# Mutations in a minibinder against a DUF3806 domain-containing protein

The target is a DUF3806 domain-containing protein from Verrucomicrobiaceae.

Target sequence: MSQITTRPPNAEEQSILDGATAWVNELLEKEFKTKIRLTGTREDIPNLHTMLSEGPYTADPNAELTTFGIVFGHVLAREIPMRWVFYRDEQGSDLALQYQDLELFSFPCDMIFKRVEEGEDINEINLDLMLENLREALAEEAEKMRRSR

Starting binder: SIKKLAEIIREELKKLKSLAEEFGFEDLIPIIEEFIEVLENIPEEERLKRMRELFIPYADFLDGVEAPDEFALQAITVATLVRRYIRRLASQ

Predicted starting complex, target first:
């Protein structure tokens, strides 16, 4: 009936993924007056927390949350065995992270926006905890899927 | 709330329309306009089917587009938000 399809990001999508990092690096330099650059590792999380708590920085705070979501997605892909894909199903499409070779996906563009839209205080969003909870949940679900064949 | 999400999506669609006009993506403009029409003029309880139908050609556009980063990021932002809205409508 409905099916999930994925493919690697194309050149433009990869440019968007890289551009999110570049945009945040510009924000660090211009708004925070620092030469610190994002590494794509968990070391980025304190900077992301600071930037989330002190925002917004543009007239479009929702697009900002998508961009910060992509940067967090780079951290997730580094720390958890996930890779960026272009994801599509009957409900729509999005840039996503796929866990190993399984039909297990995370949607970083939506992760921060979702919490804010649901009423969570942006100062209370804990990206370290989200990473660890996601790591545990994906590992458990992957184990269940392999057991059920 | 779902009403607030619809308002946000309308605003992001208007911005995307302006960018599509600026960059000459004429094929996307009718799709954007139909999304806006649904969000402005169709009662919420009737939106699910139409939103799903419109998202098909929208997703096909995203799959094939070569666009400046500013446009492409806005288009993905809209895709993310619309997908979230469709899921919210479906769970009512």
């Amino acid at each position: 009936m409905s099916q999930i399809t994925t493919r690697p990001p194309n050149a433009e999508e990869q440019s968007i993924l890289d551009g999110a990092t570049a945009w945040v690096n510009e924000l660090l330099e211009k708004e925070f007056k620092t030469k610190i650059r994002l590494t794509g590792t968990r070391e980025d999380i304190p900077n992301l927390h600071t930037m989330l708590s002190e925002g917004p920085y543009t007239a479009d705070p929702n697009a900002e949350l998508t961009t910060f979501g992509i940067v967090f997605g780079h951290v997730l892909a580094r720390e958890i065995p996930m890779r960026w894909v272009f994801y599509r199903d009957e409900q729509g499409s999005d840039l996503a992270l796929q866990y190993q070779d399984l039909e297990l996906f995370s949607f970083p563009c939506d992760m921060i926006f979702k919490r804010v839209e649901e009423g969570e205080d942006i100062n209370e969003i804990n990206l370290d905890l989200m990473l660890e909870n996601l790591r545990e949940a994906l590992a458990e679900e992957a184990e269940k899927m392999r057991r059920s064949r | 709330s779902i009403k607030k999400l619809a308002e946000i999506i309308r605003e992001e669609l208007k911005k995307l329309k302006s960018l599509a006009e600026e960059f000459g993506f004429e094929d996307l403009i009718p799709i954007i306009e139909e999304f806006i029409e649904v969000l402005e003029n169709i009662p919420e309880e009737e939106r699910l089917k139409r939103m799903r139908e419109l998202f098909i050609p929208y997703a096909d556009f995203l799959d094939g587009v070569e666009a400046p980063d500013e446009f492409a990021l806005q288009a993905i932002t809209v895709a993310t938000l619309v997908r979230r809205y469709i899921r919210r409508l479906a769970s009512q």

Every structure and outcome here is a computed prediction, with no laboratory measurement behind it.

1. Binder Ala59, which rests against target Arg88 from helix 3, is mutated to Val. The variant ranks far worse than the starting design, which remains the working design. No reliable binding arrangement emerges, perhaps because the branched side chain needs more room.

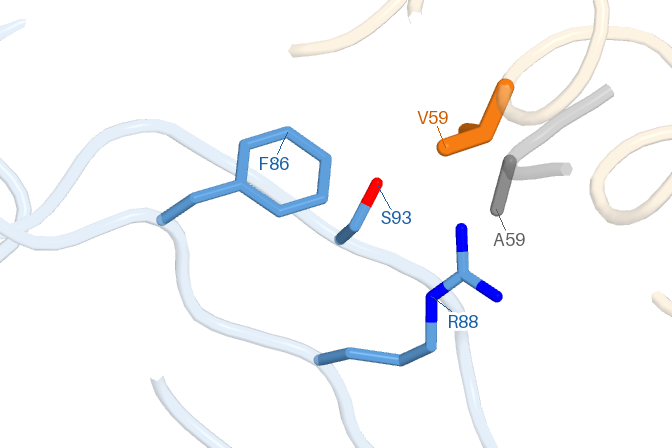
Ala59 to Val with target Phe86, Arg88 and Ser93; close-ups show old side chains gray, new ones orange and target residues blue. Each close-up shows one of several predicted models, with close polar atoms joined by dashes; the text counts only contacts that most of the models share.

2. Lys15 to Ala removes a salt bridge between binder helix 1 and target Asp60. The modelled interface improves, and this becomes the working design. Ala15 makes no lasting target contact, so the bridge appears dispensable, though the contacts do not explain the gain.

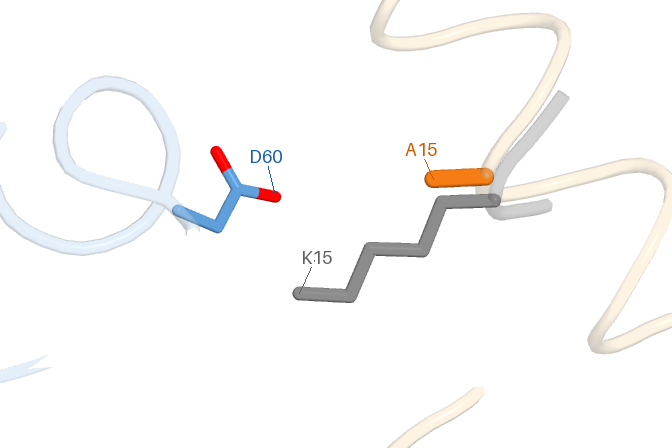
Lys15 to Ala with target Asp60.

3. Thr80 to Asp and Arg87 to Leu both alter binder helix 4. Thr80 hydrogen-bonds to target Asp94 and packs against it, Cys109 and Asp110, while Arg87 lies against target Gln91. The ranking falls sharply, and both mutations are dropped. The binder has no dependable placement. A carboxylate between two target aspartates is a plausible cause, although its effect is not isolated.

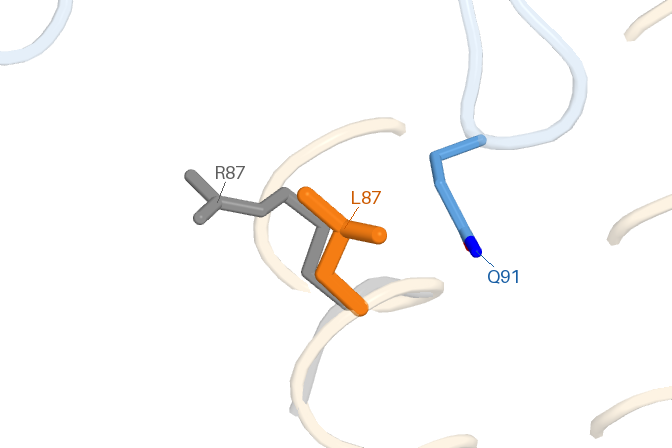
Arg87 to Leu with target Gln91, the variant overlaid on the earlier pose.

4. Glu66 to Arg changes a binder loop residue with no stable target contact, and Ala79 to Met changes a helix 4 residue that grazes target Ser93. The variant ranks better and becomes the working design. Met79 reaches target Phe86, Ser93 and Asp94, while Arg66 only brushes target Glu12. Binder Thr77 gains a hydrogen bond to target Thr66, and binder Ala59 leaves target Arg88. Fuller packing by methionine may help, but either mutation could contribute.

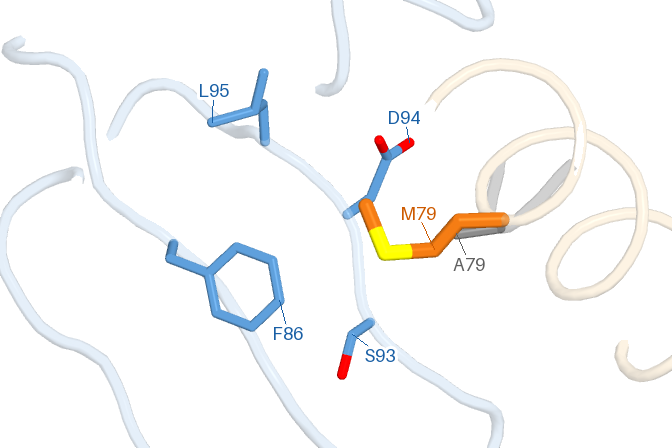
Ala79 to Met with target Phe86, Ser93, Asp94 and Leu95.

5. Asp69 to Glu and Gln74 to Asn adjust side-chain lengths in helix 4. Asp69 hydrogen-bonds to target Ser15, packs against Ile16 and sits near the like-charged Glu12; Gln74 skims target Asp60 and Ala63. The ranking is essentially unchanged, and neither is kept. Both replacements touch the target only lightly, so losing the hydrogen bond may be offset by easing repulsion.

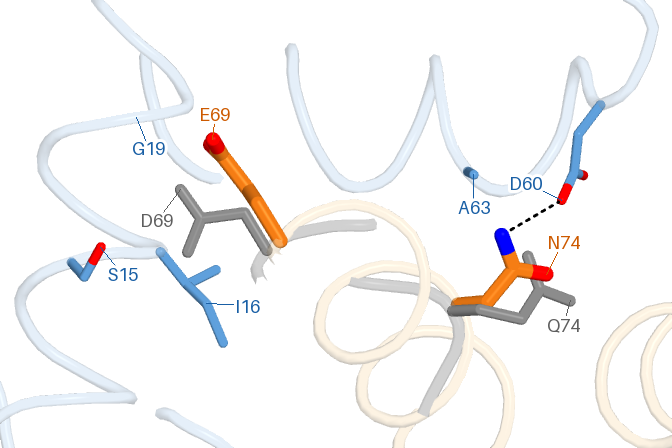
Asp69 to Glu and Gln74 to Asn with target Ser15, Ile16, Gly19, Asp60 and Ala63.

6. Thr80 to Val, on its own, replaces the hydroxyl that bonds to target Asp94 with a methyl. The modelled interface deteriorates, so threonine stays. Val80 still meets target Cys109 and Asp110 but loses Asp94, and binder Thr77 loses its bond to target Thr66. Since the two side chains are similar in size, the hydroxyl probably matters.

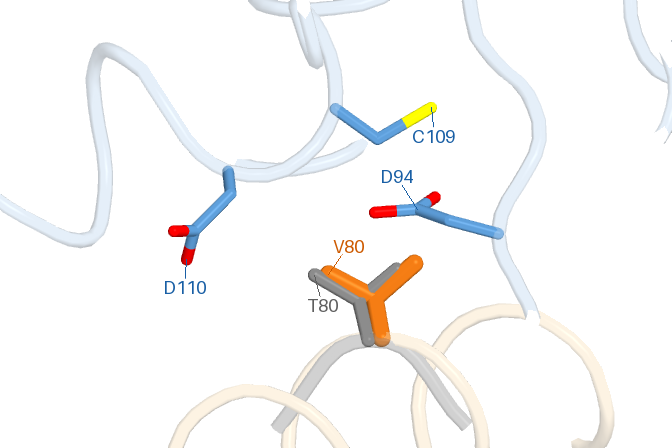
Thr80 to Val with target Asp94, Cys109 and Asp110.

7. Arg52 to His in helix 3 accompanies Ala90 to Phe in helix 4. Arg52 hydrogen-bonds to target Gln91, which Ala90 touches lightly. This pair ranks worse and is discarded. His52 bonds to the backbone of target Glu90 instead, and Phe90 adds no real packing. Arginine's longer reach may suit this loop better, though the two effects are not separated.

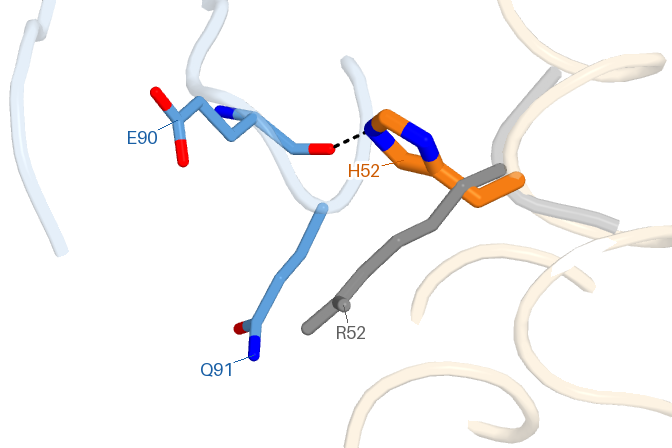
Arg52 to His with target Glu90 and Gln91.

8. Ile56 to Glu places a charge on helix 3, where the isoleucine currently has no consistent target contact. The modelled interface holds level, and Ile56 is retained. Glu56 forms a salt bridge with target Arg88, while the bond from binder Thr77 to target Thr66 disappears. The two changes may cancel, or the bridge may simply add little.

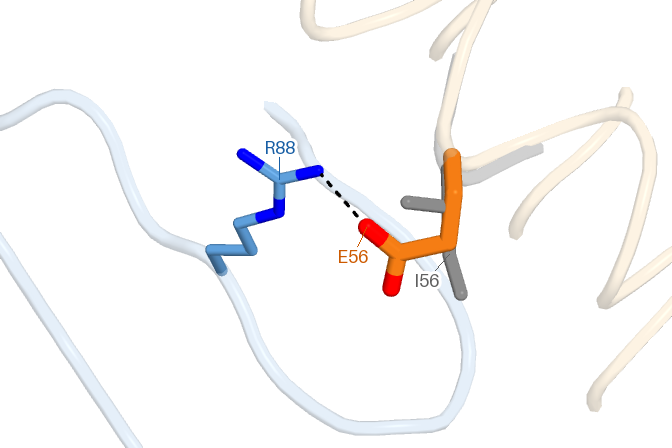
Ile56 to Glu with target Arg88.

9. Thr77 to Val and Arg84 to Leu make helix 4 more hydrophobic. Thr77 contacts target Ala63 and hydrogen-bonds to Thr66. Arg84 forms salt bridges with target Asp110, Glu117 and Glu118 and lies against Phe113 and Lys114. The modelled interface improves, and both mutations enter the working design. Val77 packs against target Ala63 and Thr66, and Leu84 against Phe113, while binder Arg88 gains a bridge to target Glu118. Nonpolar packing may be worth more here than charge pairs that compete with water, although neither mutation can be credited alone.

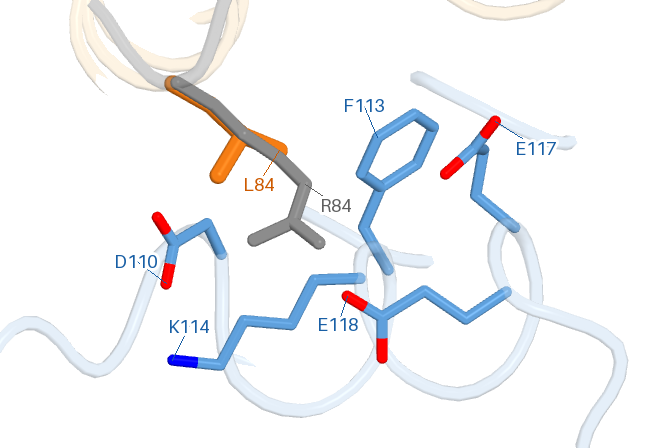
Arg84 to Leu with target Asp110, Phe113, Lys114, Glu117 and Glu118.

10. Ile8 to Arg alters the helix 1 contact with target Asn62 and Phe113, and Met79 to Arg alters the contact with target Phe86, Ser93 and Asp94. The variant ranks much worse and is set aside. The prediction settles on no convincing complex, possibly because one or both packing sites cannot accommodate a charge.

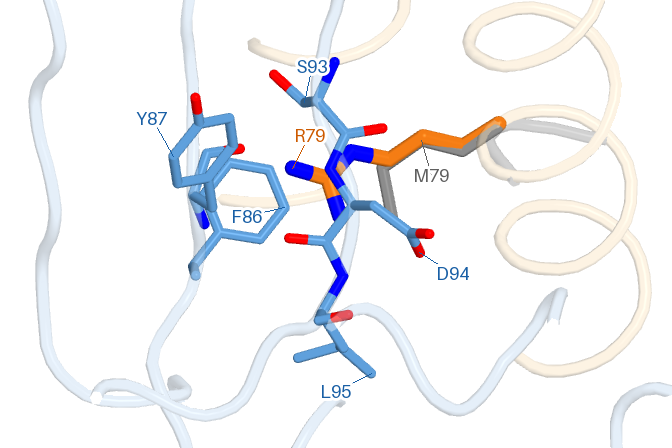
Met79 to Arg with target Phe86, Tyr87, Ser93, Asp94 and Leu95, the variant overlaid on the earlier pose.

11. Ile8 to Arg is next paired with Ile86 to Val, which shortens a helix 4 residue lying against target Gln91. The modelled interface deteriorates steeply, and neither is adopted. Val86 keeps its contact, but Arg8 retains only target Asn62 and loses Phe113. Binder Ile76 and Thr80 also lose packing against target Leu95 and Asp94, respectively. Arg8, shared with the previous variant, is the likelier cause.

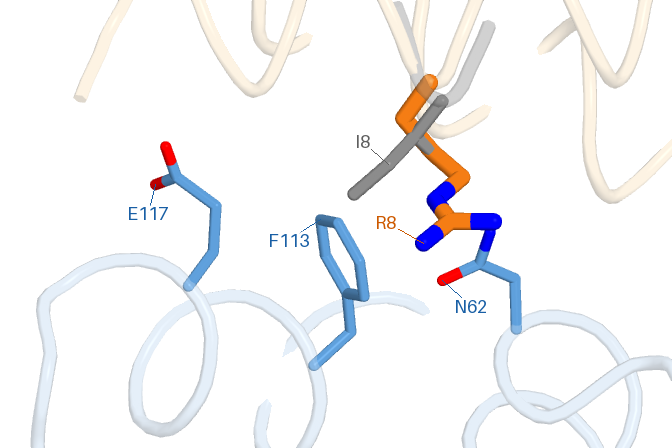
Ile8 to Arg with target Asn62, Phe113 and Glu117.

12. Arg66 to His changes the loop residue now resting on target Glu12, and Arg88 to Asn changes the helix 4 partner in salt bridges with target Glu117 and Glu118. The variant ranks about the same, leaving the working design unchanged. His66 only grazes target Glu12, and Asn88 has no persistent contact, suggesting that neither arginine is essential.

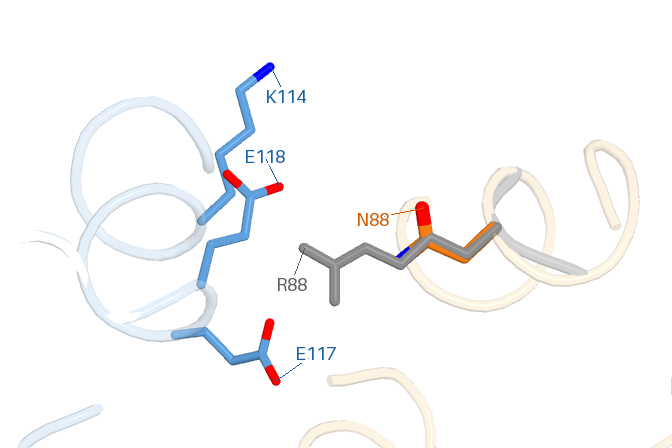
Arg88 to Asn with target Lys114, Glu117 and Glu118.

13. Asp63 to Asn neutralizes a helix 3 residue that bridges to target Arg7, while Leu81 to Lys adds charge to a helix 4 residue against target Phe113. No clear difference results, and neither is kept. Asn63 still hydrogen-bonds to target Arg7. Lys81 packs against target Phe113 and Asn62 and bonds to Thr66 and the Asn62 backbone. Its hydrocarbon stem probably stands in for leucine while its amine finds polar partners.

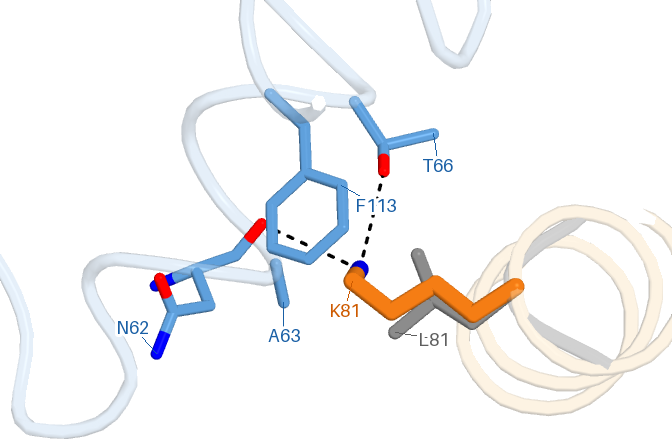
Leu81 to Lys with target Asn62, Ala63, Thr66 and Phe113.

14. Phe55 to His in helix 3 is combined with Arg83 to Glu in helix 4. Both original residues pack against target Gly92 and Ser93, and Arg83 also contacts target Tyr87 and Phe107 and forms a salt bridge with Asp89. The variant ranks far lower and is dropped. The binder shifts position, leaving His55 without a stable partner and Glu83 near the like-charged target Asp60. Charge reversal beside target Asp89 plausibly disfavors the original placement.

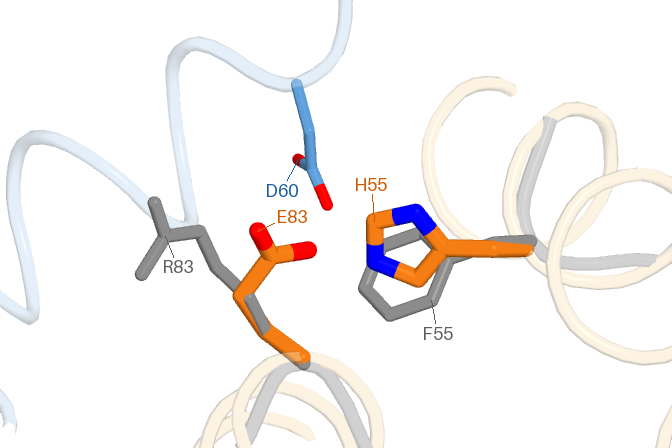
Arg83 to Glu and Phe55 to His with target Asp60, the old binder overlaid on the new pose.

15. Ala72 to Met enlarges a helix 4 residue that touches target Ile16. This variant ranks better and becomes the working design. Met72 keeps that contact and also reaches target Glu12, so the flexible nonpolar chain probably covers more of this target helix.

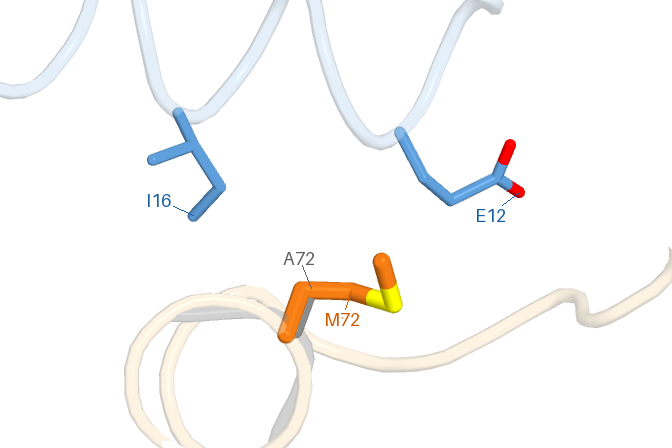
Ala72 to Met with target Glu12 and Ile16.

16. Phe55 to His, at the contact with target Gly92 and Ser93, is now paired with Pro57 to Lys, a helix 3 position with no regular target partner. The modelled interface is comparable, and neither is carried forward. His55 preserves the packing and hydrogen-bonds to the side chain and backbone of target Ser93, while Lys57 stays unengaged. This tolerance points to Glu83 as the main problem in variant 14.

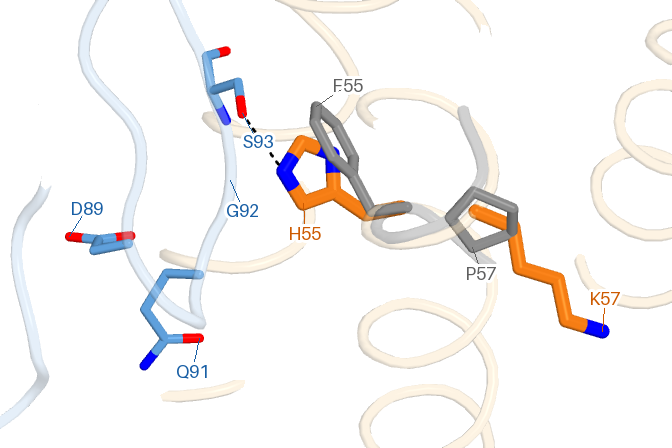
Phe55 to His and Pro57 to Lys with target Asp89, Gln91, Gly92 and Ser93.

17. Ile8 to Leu reshapes the contact with target Asn62 and Phe113, and Ile56 to Val trims a residue that just brushes target Arg88. The ranking holds steady, so the working design stands. Leu8 loses target Asn62 but keeps Phe113, and Val56 makes a backbone hydrogen bond to target Arg88. Nonpolar contact with Phe113 appears to be what position 8 needs.

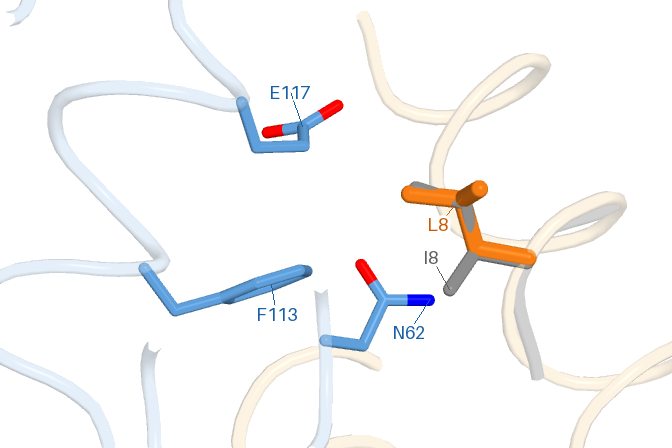
Ile8 to Leu with target Asn62, Phe113 and Glu117.

The best design is variant 15, which carries Lys15 to Ala, Glu66 to Arg, Ala72 to Met, Thr77 to Val, Ala79 to Met and Arg84 to Leu. It ranks far better than the start, and its interface is predicted with confidence.

Final binder: SIKKLAEIIREELKALKSLAEEFGFEDLIPIIEEFIEVLENIPEEERLKRMRELFIPYADFLDGVRAPDEFMLQAIVVMTLVRLYIRRLASQ

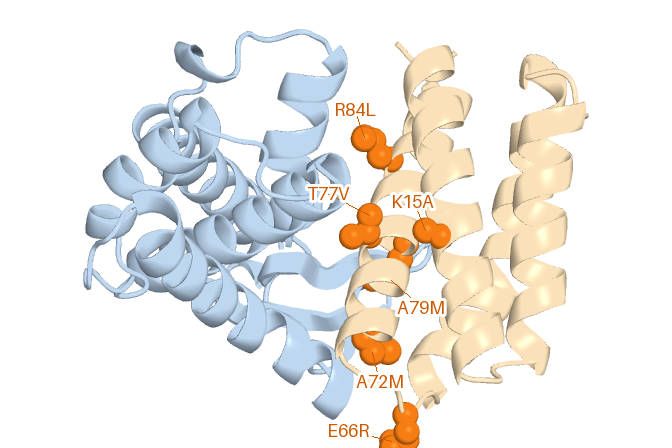
The final complex, with the target pale blue, the binder pale orange and side chains that differ from the start as orange spheres.

The predictions favor an interface carried mainly by binder helix 4, with nonpolar side chains over much of it. Met72, Leu73 and Ile76 cover target Ile16, Val77 meets target Ala63 and Thr66, and Met79 reaches target Phe86. Binder Leu5, Ile8, Leu81 and Leu84 gather around target Phe113, where position 81 also appears to accept lysine.

A few polar groups are worth retaining: the binder's Thr80 hydroxyl for target Asp94, Arg83 for target Asp89 and, less certainly, Arg52 for target Gln91. Salt bridges from binder positions 15, 56, 63, 84 and 88 appear optional. The predictions argue against valine at binder positions 59 and 80 and, on evidence from paired mutations, against arginine at 8 and acidic side chains at 80 or 83.